Design review: a minibinder against a DUF7079 domain-containing protein

Target sequence, from Alteromonadales: MDFTFEQIKSRKPVWIAFSDLFLDTDVTLIYDEIAQICSESEYSIAELKEILTEEVAPVVSGNLLSIAGEWAGFNEEWLVKQITKPKTIFKSKAFYFFKPRNFGLNGYIRGHWKVLEPKILACRGDT

Starting binder, 89 residues: SRHLSRKEEKRLERVLDEAIEEGRDEREKNPNFTLKDFRKIVFRKFREHGESPEDALYVFAEFLEGILETGNPNFSYEEYKELIEPRRQ

Folding the sequences together gives this model.
């Protein structure tokens, strides 16, 4: 997907916030911060879920499979570069190769989203 | 870079998926299984399906770039270069 400068500027805070869900740490402690950043964005709830699932997770999900994965935060310039570069289906297979057979990326995302969605709505006053 | 039609991409994706399933099975049986071993599986699967070794290499290289892009500390750019380097030279 080709992103304009304005799209990158608008998406960047959301990209960084969602990437924190994939750090090698207890990410449940930062749900409120993630939700606040997402609530301040111009994106609908559906668009936010799509950004998490289609744009961020493919880039950073491999960190979940590392013994000593990134725990302090993904490099911002690296993250933006990886999200905005052209992708092929073949690159996306790397995560699938290394994941445990009982691990589901969709389940991982769904679990966090179940907690984040109502928090984002609450921040926006859309309880 | 190689330009694939959507039909070609889907065809090669199915072959890579078969190689991945075999490779994952072999990794579970053999803790010393390496990406060099997986490369052999990919090239064999492509050959069995009548696909070119050039397409096998392209698809394998793209797969390895996926590993590099995840930030995996156990896979380096030097290892990537070794795996995709022509055997001559």
């Amino acid at each position: 997907m080709d992103f304009t400068f304005e799209q990158i500027k608008s998406r960047k805070p959301v990209w960084i916030a969602f990437s924190d869900l994939f750090l090698d740490t207890d990410v449940t402690l930062i749900y409120d911060e993630i939700a606040q950043i997402c609530s301040e964005s111009e994106y609908s709830i559906a668009e936010l879920k799509e950004i998490l699932t289609e744009e961020v997770a493919p880039v950073v999900s491999g960190n979940l499979l590392s013994i000593a994965g990134e725990w302090a935060g993904f490099n911002e310039e690296w993250l933006v570069k990886q999200i905005t570069k052209p992708k092929t289906i073949f690159k996306s297979k790397a995560f699938y190769f290394f994941k445990p057979r009982n691990f589901g990326l969709n389940g991982y995302i769904r679990g966090h989203w179940k907690v984040l969605e109502p928090k984002i709505l609450a921040c926006r006053g859309d309880t | 870079s190689r330009h694939l039609s959507r039909k070609e991409e889907k065809r090669l994706e199915r072959v890579l998926d078969e190689a991945i399933e075999e490779g994952r099975d072999e990794r579970e049986k053999n803790p010393n299984f390496t990406l060099k071993d997986f490369r052999k599986i990919v090239f064999r699967k492509f050959r069995e399906h009548g696909e070119s070794p050039e397409d096998a290499l392209y698809v394998f290289a793209e797969f390895l770039e996926g590993i590099l892009e995840t930030g995996n500390p156990n896979f380096s750019y030097e290892e990537y270069k070794e795996l995709i380097e022509p055997r001559r030279q």

The site centers on a helical stretch of the target where F90, A94, F97 and F98 offer a hydrophobic surface, bordered by positively charged K85, K91, K93 and R101. The binder meets it mainly with helices 1 and 3, pairing nonpolar side chains with the rings and acidic ones with the border. All structures here are modeled, so every effect on binding is a prediction rather than a measurement.

Each variant makes swaps in the baseline, the best binder so far, and only an improvement replaces that baseline.

1. R27K with N72L is a predicted improvement. Binder N72, in a loop, has no stable partner, whereas leucine nestles against target G62, L65, A94 and F98. Binder K27 still touches target F97 but gives up F98, and the hydrogen bond to the F97 backbone passes to binder R24. Covering the nonpolar patch plausibly helps, though neither swap is tested alone. Both carry forward.

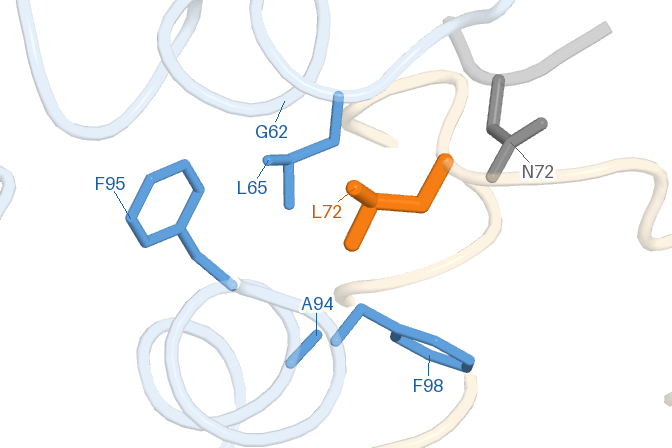
N72L beside target G62, L65, A94, F95 and F98, with the old side chain gray, the new one orange and target residues blue. Only one of the repeated predictions is pictured each time, with dashes for its possible hydrogen bonds; the description keeps to bonds found in a majority of the models.

2. Modeling E62I with T70S suggests poorer binding. In helix 3, binder E62 hydrogen-bonds to target T88 and rests on F90 and K91, while binder T70 only grazes the target. The variant has no reliable placement, so contacts cannot explain the decline.

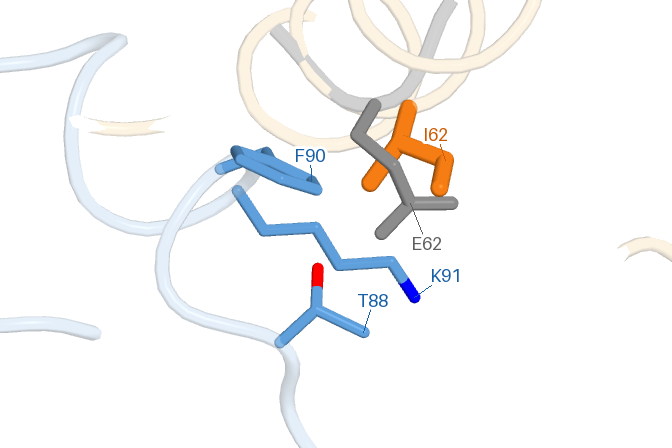
E62I beside target T88, F90 and K91.

3. L12W with E28V pushes predicted binding downward. Binder L12 lies against target F90, and binder E28 forms a salt bridge with target R101. The new arrangement is uncertain, but tryptophan may crowd the ring, and valine cannot pair with a charge.

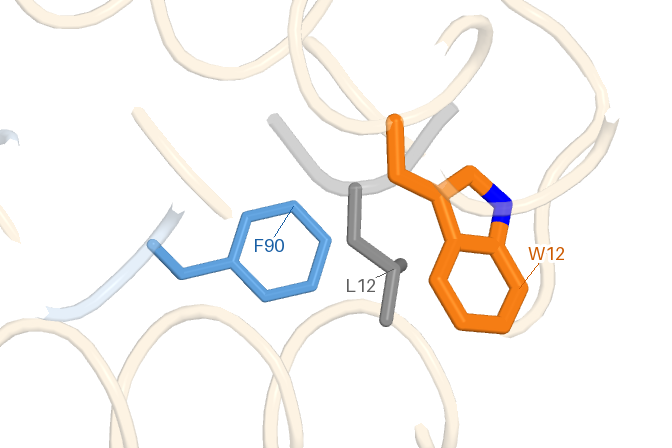
L12W beside target F90.

4. With D25K and E69K, the binder is expected to be far poorer than the baseline. Binder D25 pairs with target R101, and binder E69 with target K85 and K91. No dependable complex emerges, plausibly because both swaps turn attraction into repulsion.

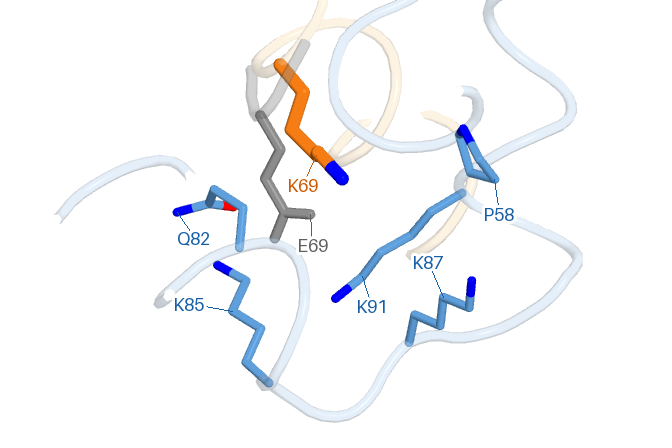
E69K beside target P58, Q82, K85, K87 and K91.

5. I20Y, F38D and F63D bring a large predicted impairment. All the original side chains touch target F97, with binder I20 also reaching target K93 and Y96, and binder F63 target K93 and A94. The variant cannot be placed confidently. Aspartates are costly to bury and may disrupt both this hydrophobic cradle and the binder's fold.

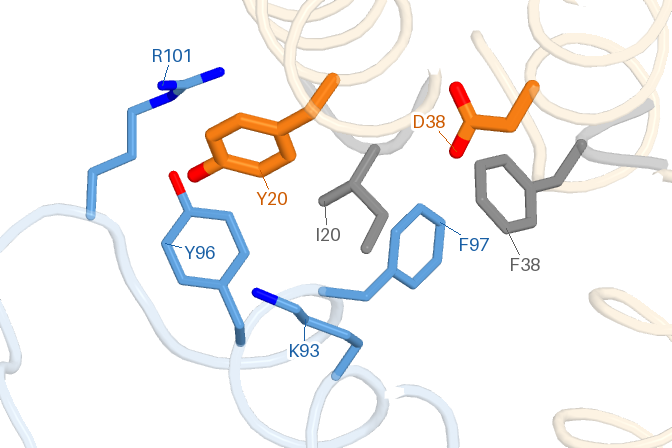
I20Y and F38D, laid onto the earlier design's pose, beside target K93, Y96, F97 and R101.

6. Modeling E26A with E28D suggests essentially unchanged binding. Binder position 26 has no lasting target contact either way. The shorter D28 stops packing against target R101 but keeps the salt bridge, so charge may matter more than length here. Neither swap is retained.

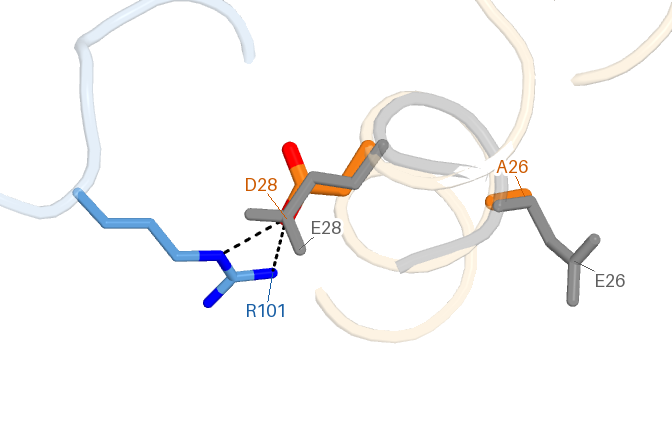
E28D and E26A, shown with target R101.

7. Together, E28D, L35M and G66A push predicted binding upward. Binder D28 keeps its bridge to target R101. Glancing contacts become real packing for binder M35 on target F97, and for binder A66 on target F90 and K91. Binder T70 also settles against target K91, while binder L4, E9 and L12 release target I89 or F90. A closer central fit may outweigh those losses. All three swaps carry forward.

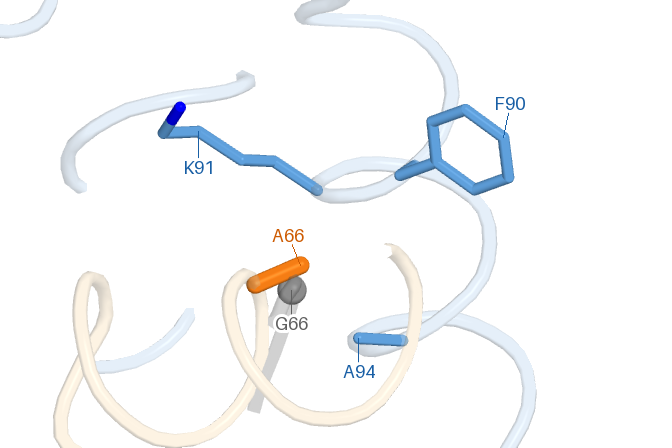
G66A beside target F90, K91 and A94.

8. With R2Y and K27R, the binder is predicted to be on par with the baseline. Binder position 2 stays disengaged. Binder R27 trades packing on target F97 for a hydrogen bond to its backbone, and binder R24 gains bonds to the target backbone at F97 and K99. These bring no evident benefit, and the baseline stands.

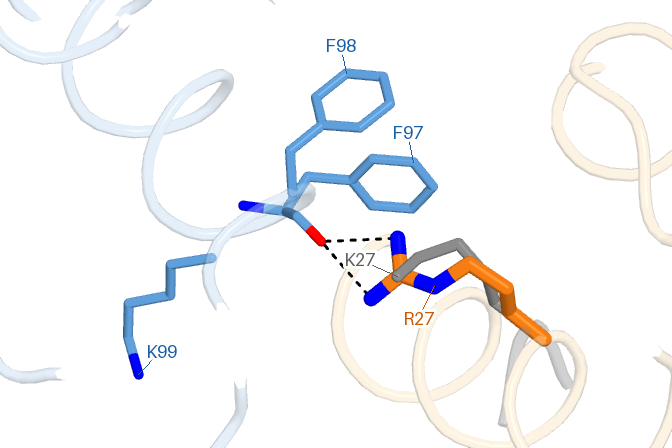
K27R beside target F97, F98 and K99.

9. E9D with E62I is a computed improvement. The salt bridge to target K87 passes from binder E62 to D9, previously an idle position, while binder I62 packs against target K87 and F90. Binder E13 and V59 also gain contact with target F90. The swaps may be complementary, one supplying charge and the other a nonpolar surface. Both carry forward.

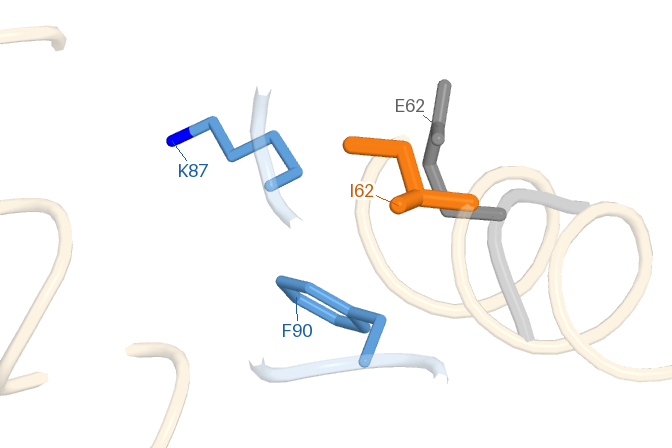
E62I beside target K87 and F90.

10. Modeling E13S with P73K suggests much poorer binding. Binder E13 lies along target F90 and K93, whereas serine offers only a hydrogen bond to K93. Binder position 73 shifts from brushing target F98 to brushing N63, S66 and E70. Lost packing or an altered loop could be responsible.

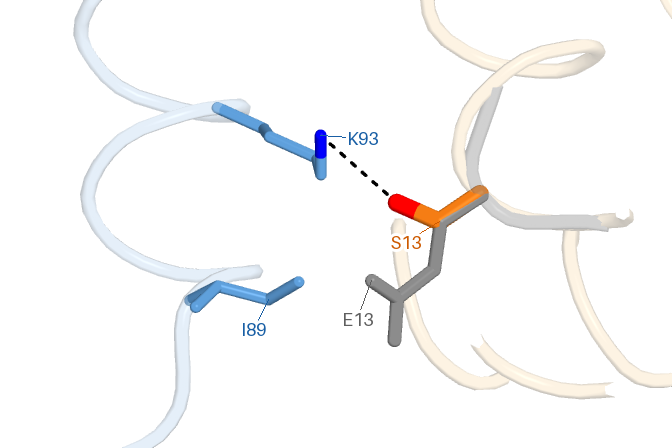
E13S beside target I89 and K93, with the old binder laid onto the new pose.

11. T70S with P73G pushes predicted binding upward. Binder T70 packs against target V59 and K91, but serine only skims G62 and K91. Binder position 73 remains at the fringe of target F98. These contacts do not explain the gain. Both swaps carry forward, so the baseline now holds the pair that loses in variant 2, a sign that context matters.

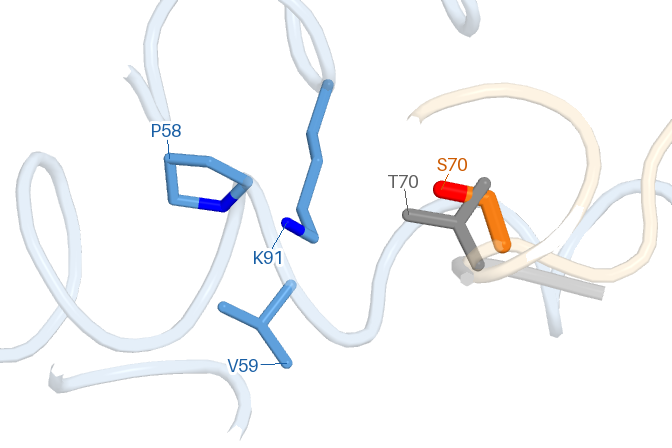
T70S beside target P58, V59 and K91.

12. With I62E, S70A and L72N, the binder is expected to be far poorer than the baseline. Binder N72 leaves the leucine's nonpolar patch for target S66, and binder A70 makes no stable contact. Binder E62 keeps target F90 but loses K87, as does binder D9. Uncovering the patch and releasing the lysine may both contribute.

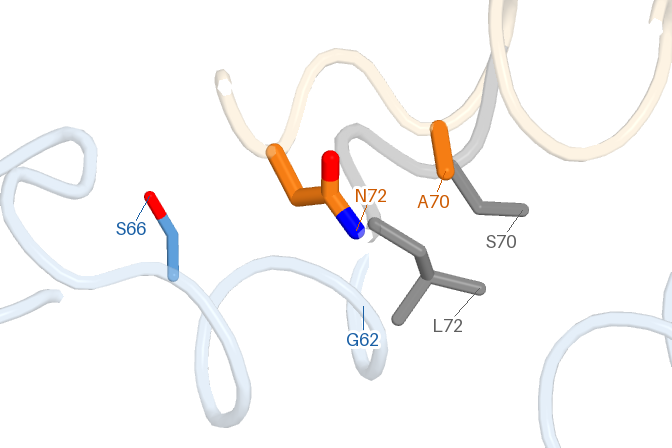
L72N and S70A beside target G62 and S66, with the old binder laid onto the new pose.

13. E21D with E69F is a large predicted impairment. Binder D21 keeps the hydrogen bond to target Y96 but loses the packing. Binder F69 forfeits salt bridges to target K85 and K91 and only grazes W78, Q82 and K85. The missing charge is a plausible cause, although binder E65 picks up target K85.

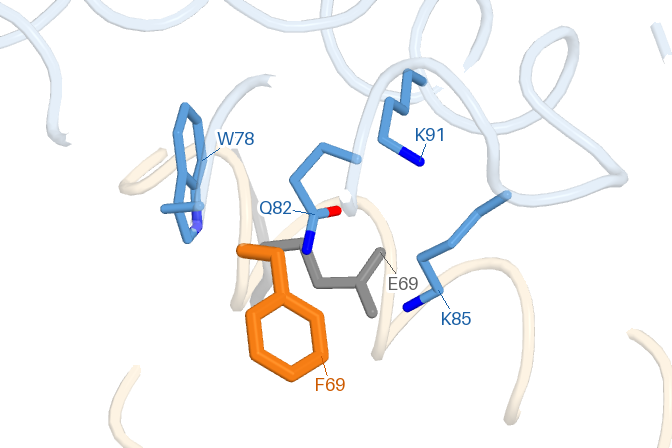
E69F beside target W78, Q82, K85 and K91.

14. Modeling I62E with I84T suggests much poorer binding. As in variant 12, binder positions 9 and 62 lose target K87, and binder E13 and V59 lose target F90. New contacts with target I89 and K93 apparently do not compensate. The repeat implicates I62E, though I84T, outside the interface, could affect the fold.

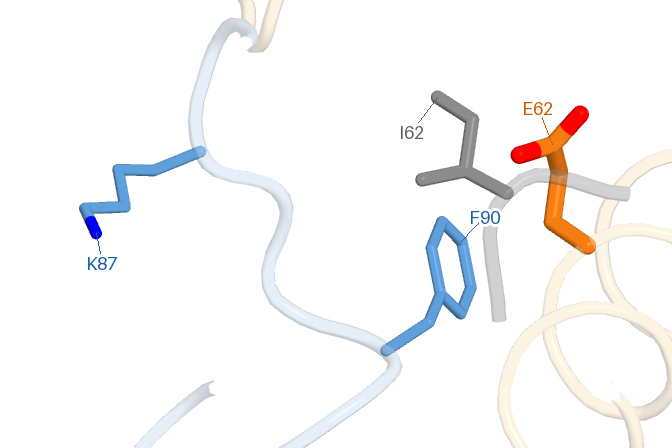
I62E beside target K87 and F90.

15. E13S with A66D pushes predicted binding sharply downward. Binder S13 touches target I89 and F90 and hydrogen-bonds to K93. Binder D66 abandons target F90 and K91 to bond with the backbone of S92 and A94, and binder D9 loses its salt bridge. A larger, charged group may fit poorly where alanine sits.

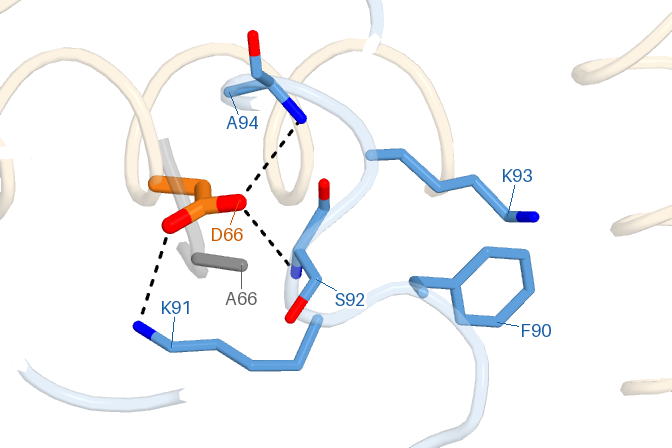
A66D beside target F90, K91, S92, K93 and A94.

16. With D25Y and I62V, the binder is predicted to be poorer than the baseline. Binder V62 retains target K87 and F90 as partners. Binder Y25 loses the salt bridge to target R101, and binder R24 also parts from that arginine. The lost bridge seems the likelier cause, though valine's smaller size may count.

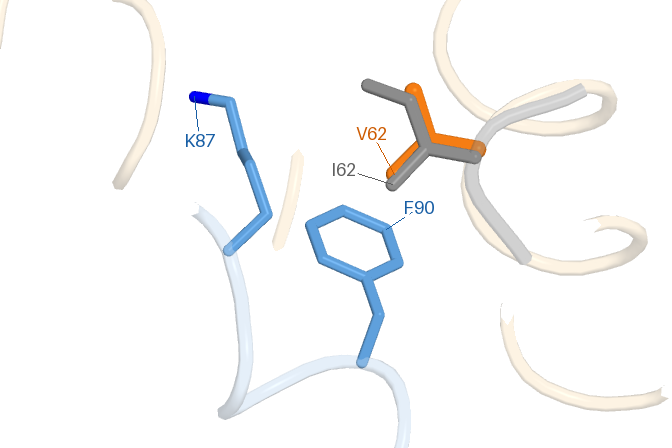
I62V beside target K87 and F90.

17. F63Y with E69W is a large computed impairment. Binder F63 sits against target K93, A94 and F97, where an added hydroxyl may be hard to bury. Tryptophan cannot replace binder E69's bridges to target K85 and K91. With no trustworthy pose, both explanations are tentative.

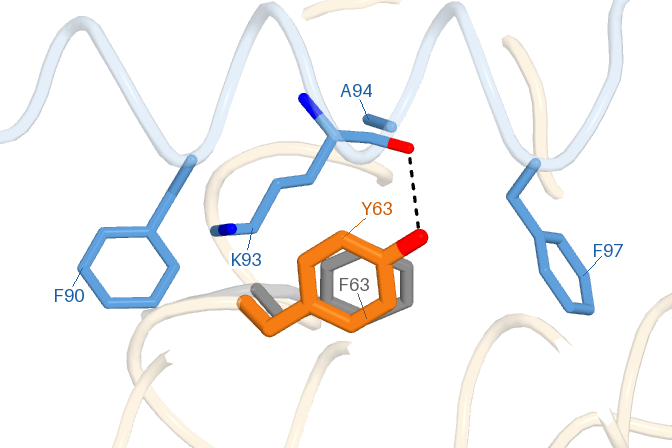
F63Y beside target F90, K93, A94 and F97.

18. Modeling E13K with F33L suggests much poorer binding. Binder K13 keeps target F90 and K93 and adds I89, but binder D9 and I62 lose target K87. Binder position 33 only brushes target F97 either way. A positive charge beside target K93 may unsettle the fit.

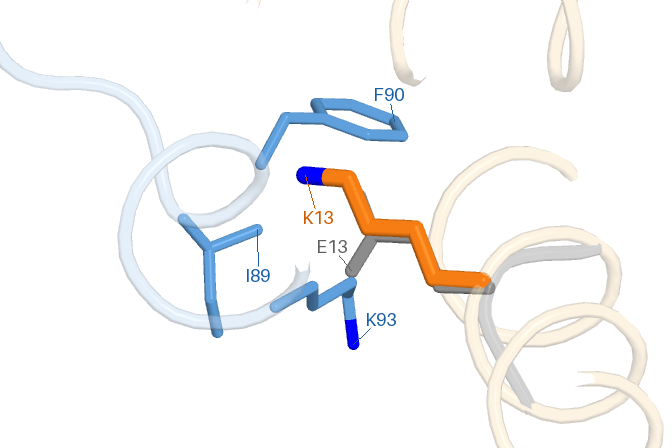
E13K beside target I89, F90 and K93, with the old binder laid onto the new pose.

19. D28E with L72E pushes predicted binding steeply downward, leaving no convincing pose. Either acid at binder position 28 pairs with target R101 in earlier designs. Suspicion therefore falls on L72E, which puts a charge where leucine covers target G62, L65, A94 and F98.

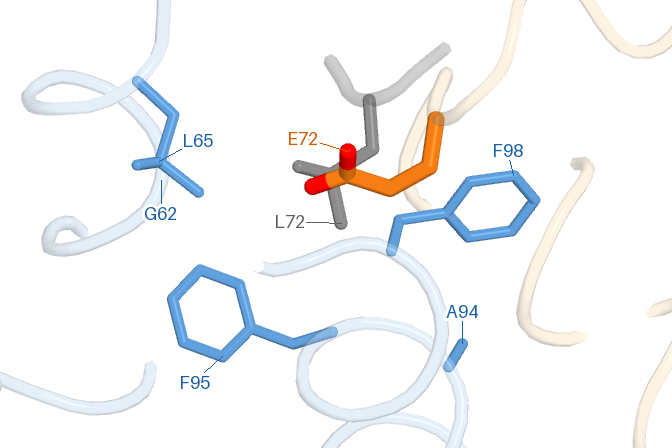
L72E beside target G62, L65, A94, F95 and F98.

The best design is variant 11, predicted to bind far better than the start. It carries E9D, R27K, E28D, L35M, E62I, G66A, T70S, N72L and P73G.

Final sequence: SRHLSRKEDKRLERVLDEAIEEGRDEKDKNPNFTMKDFRKIVFRKFREHGESPEDALYVFAIFLEAILESGLGNFSYEEYKELIEPRRQ

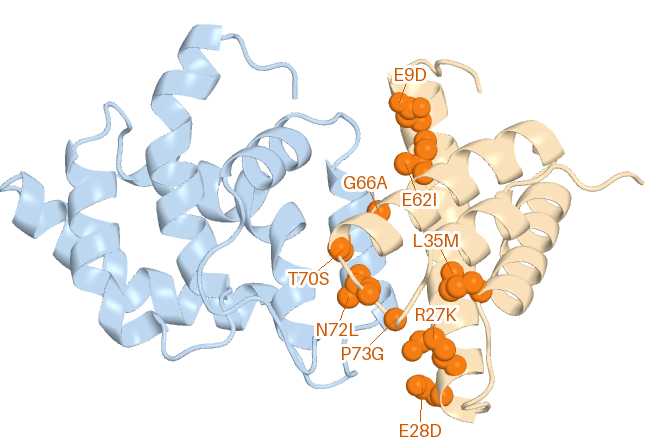
The whole final complex, target pale blue and binder pale orange, with side chains that differ from the start as orange spheres.

The predictions favor nonpolar cover for the target's phenylalanines. Binder L16, V59, I62 and a small A66 surround target F90. Binder I20, M35, F38 and F63 enclose target F97. Binder I67 and L72 meet target F98, with the leucine extending to G62, L65 and A94.

Around this center, they favor acids facing the target's positive charges: binder D9 for target K87, D17 for K93, D25 and D28 for R101, and E69 for K85 and K91. Glutamate at binder positions 13 and 21 adds packing, against target F90 and K93 for the former and Y96 for the latter.

Because the swaps come in groups, single-position preferences remain inferences. The predictions argue against removing or reversing those acids, placing charge at binder positions 38, 63, 66 or 72, restoring E62 once D9 is present, and enlarging L12, I20 or F63.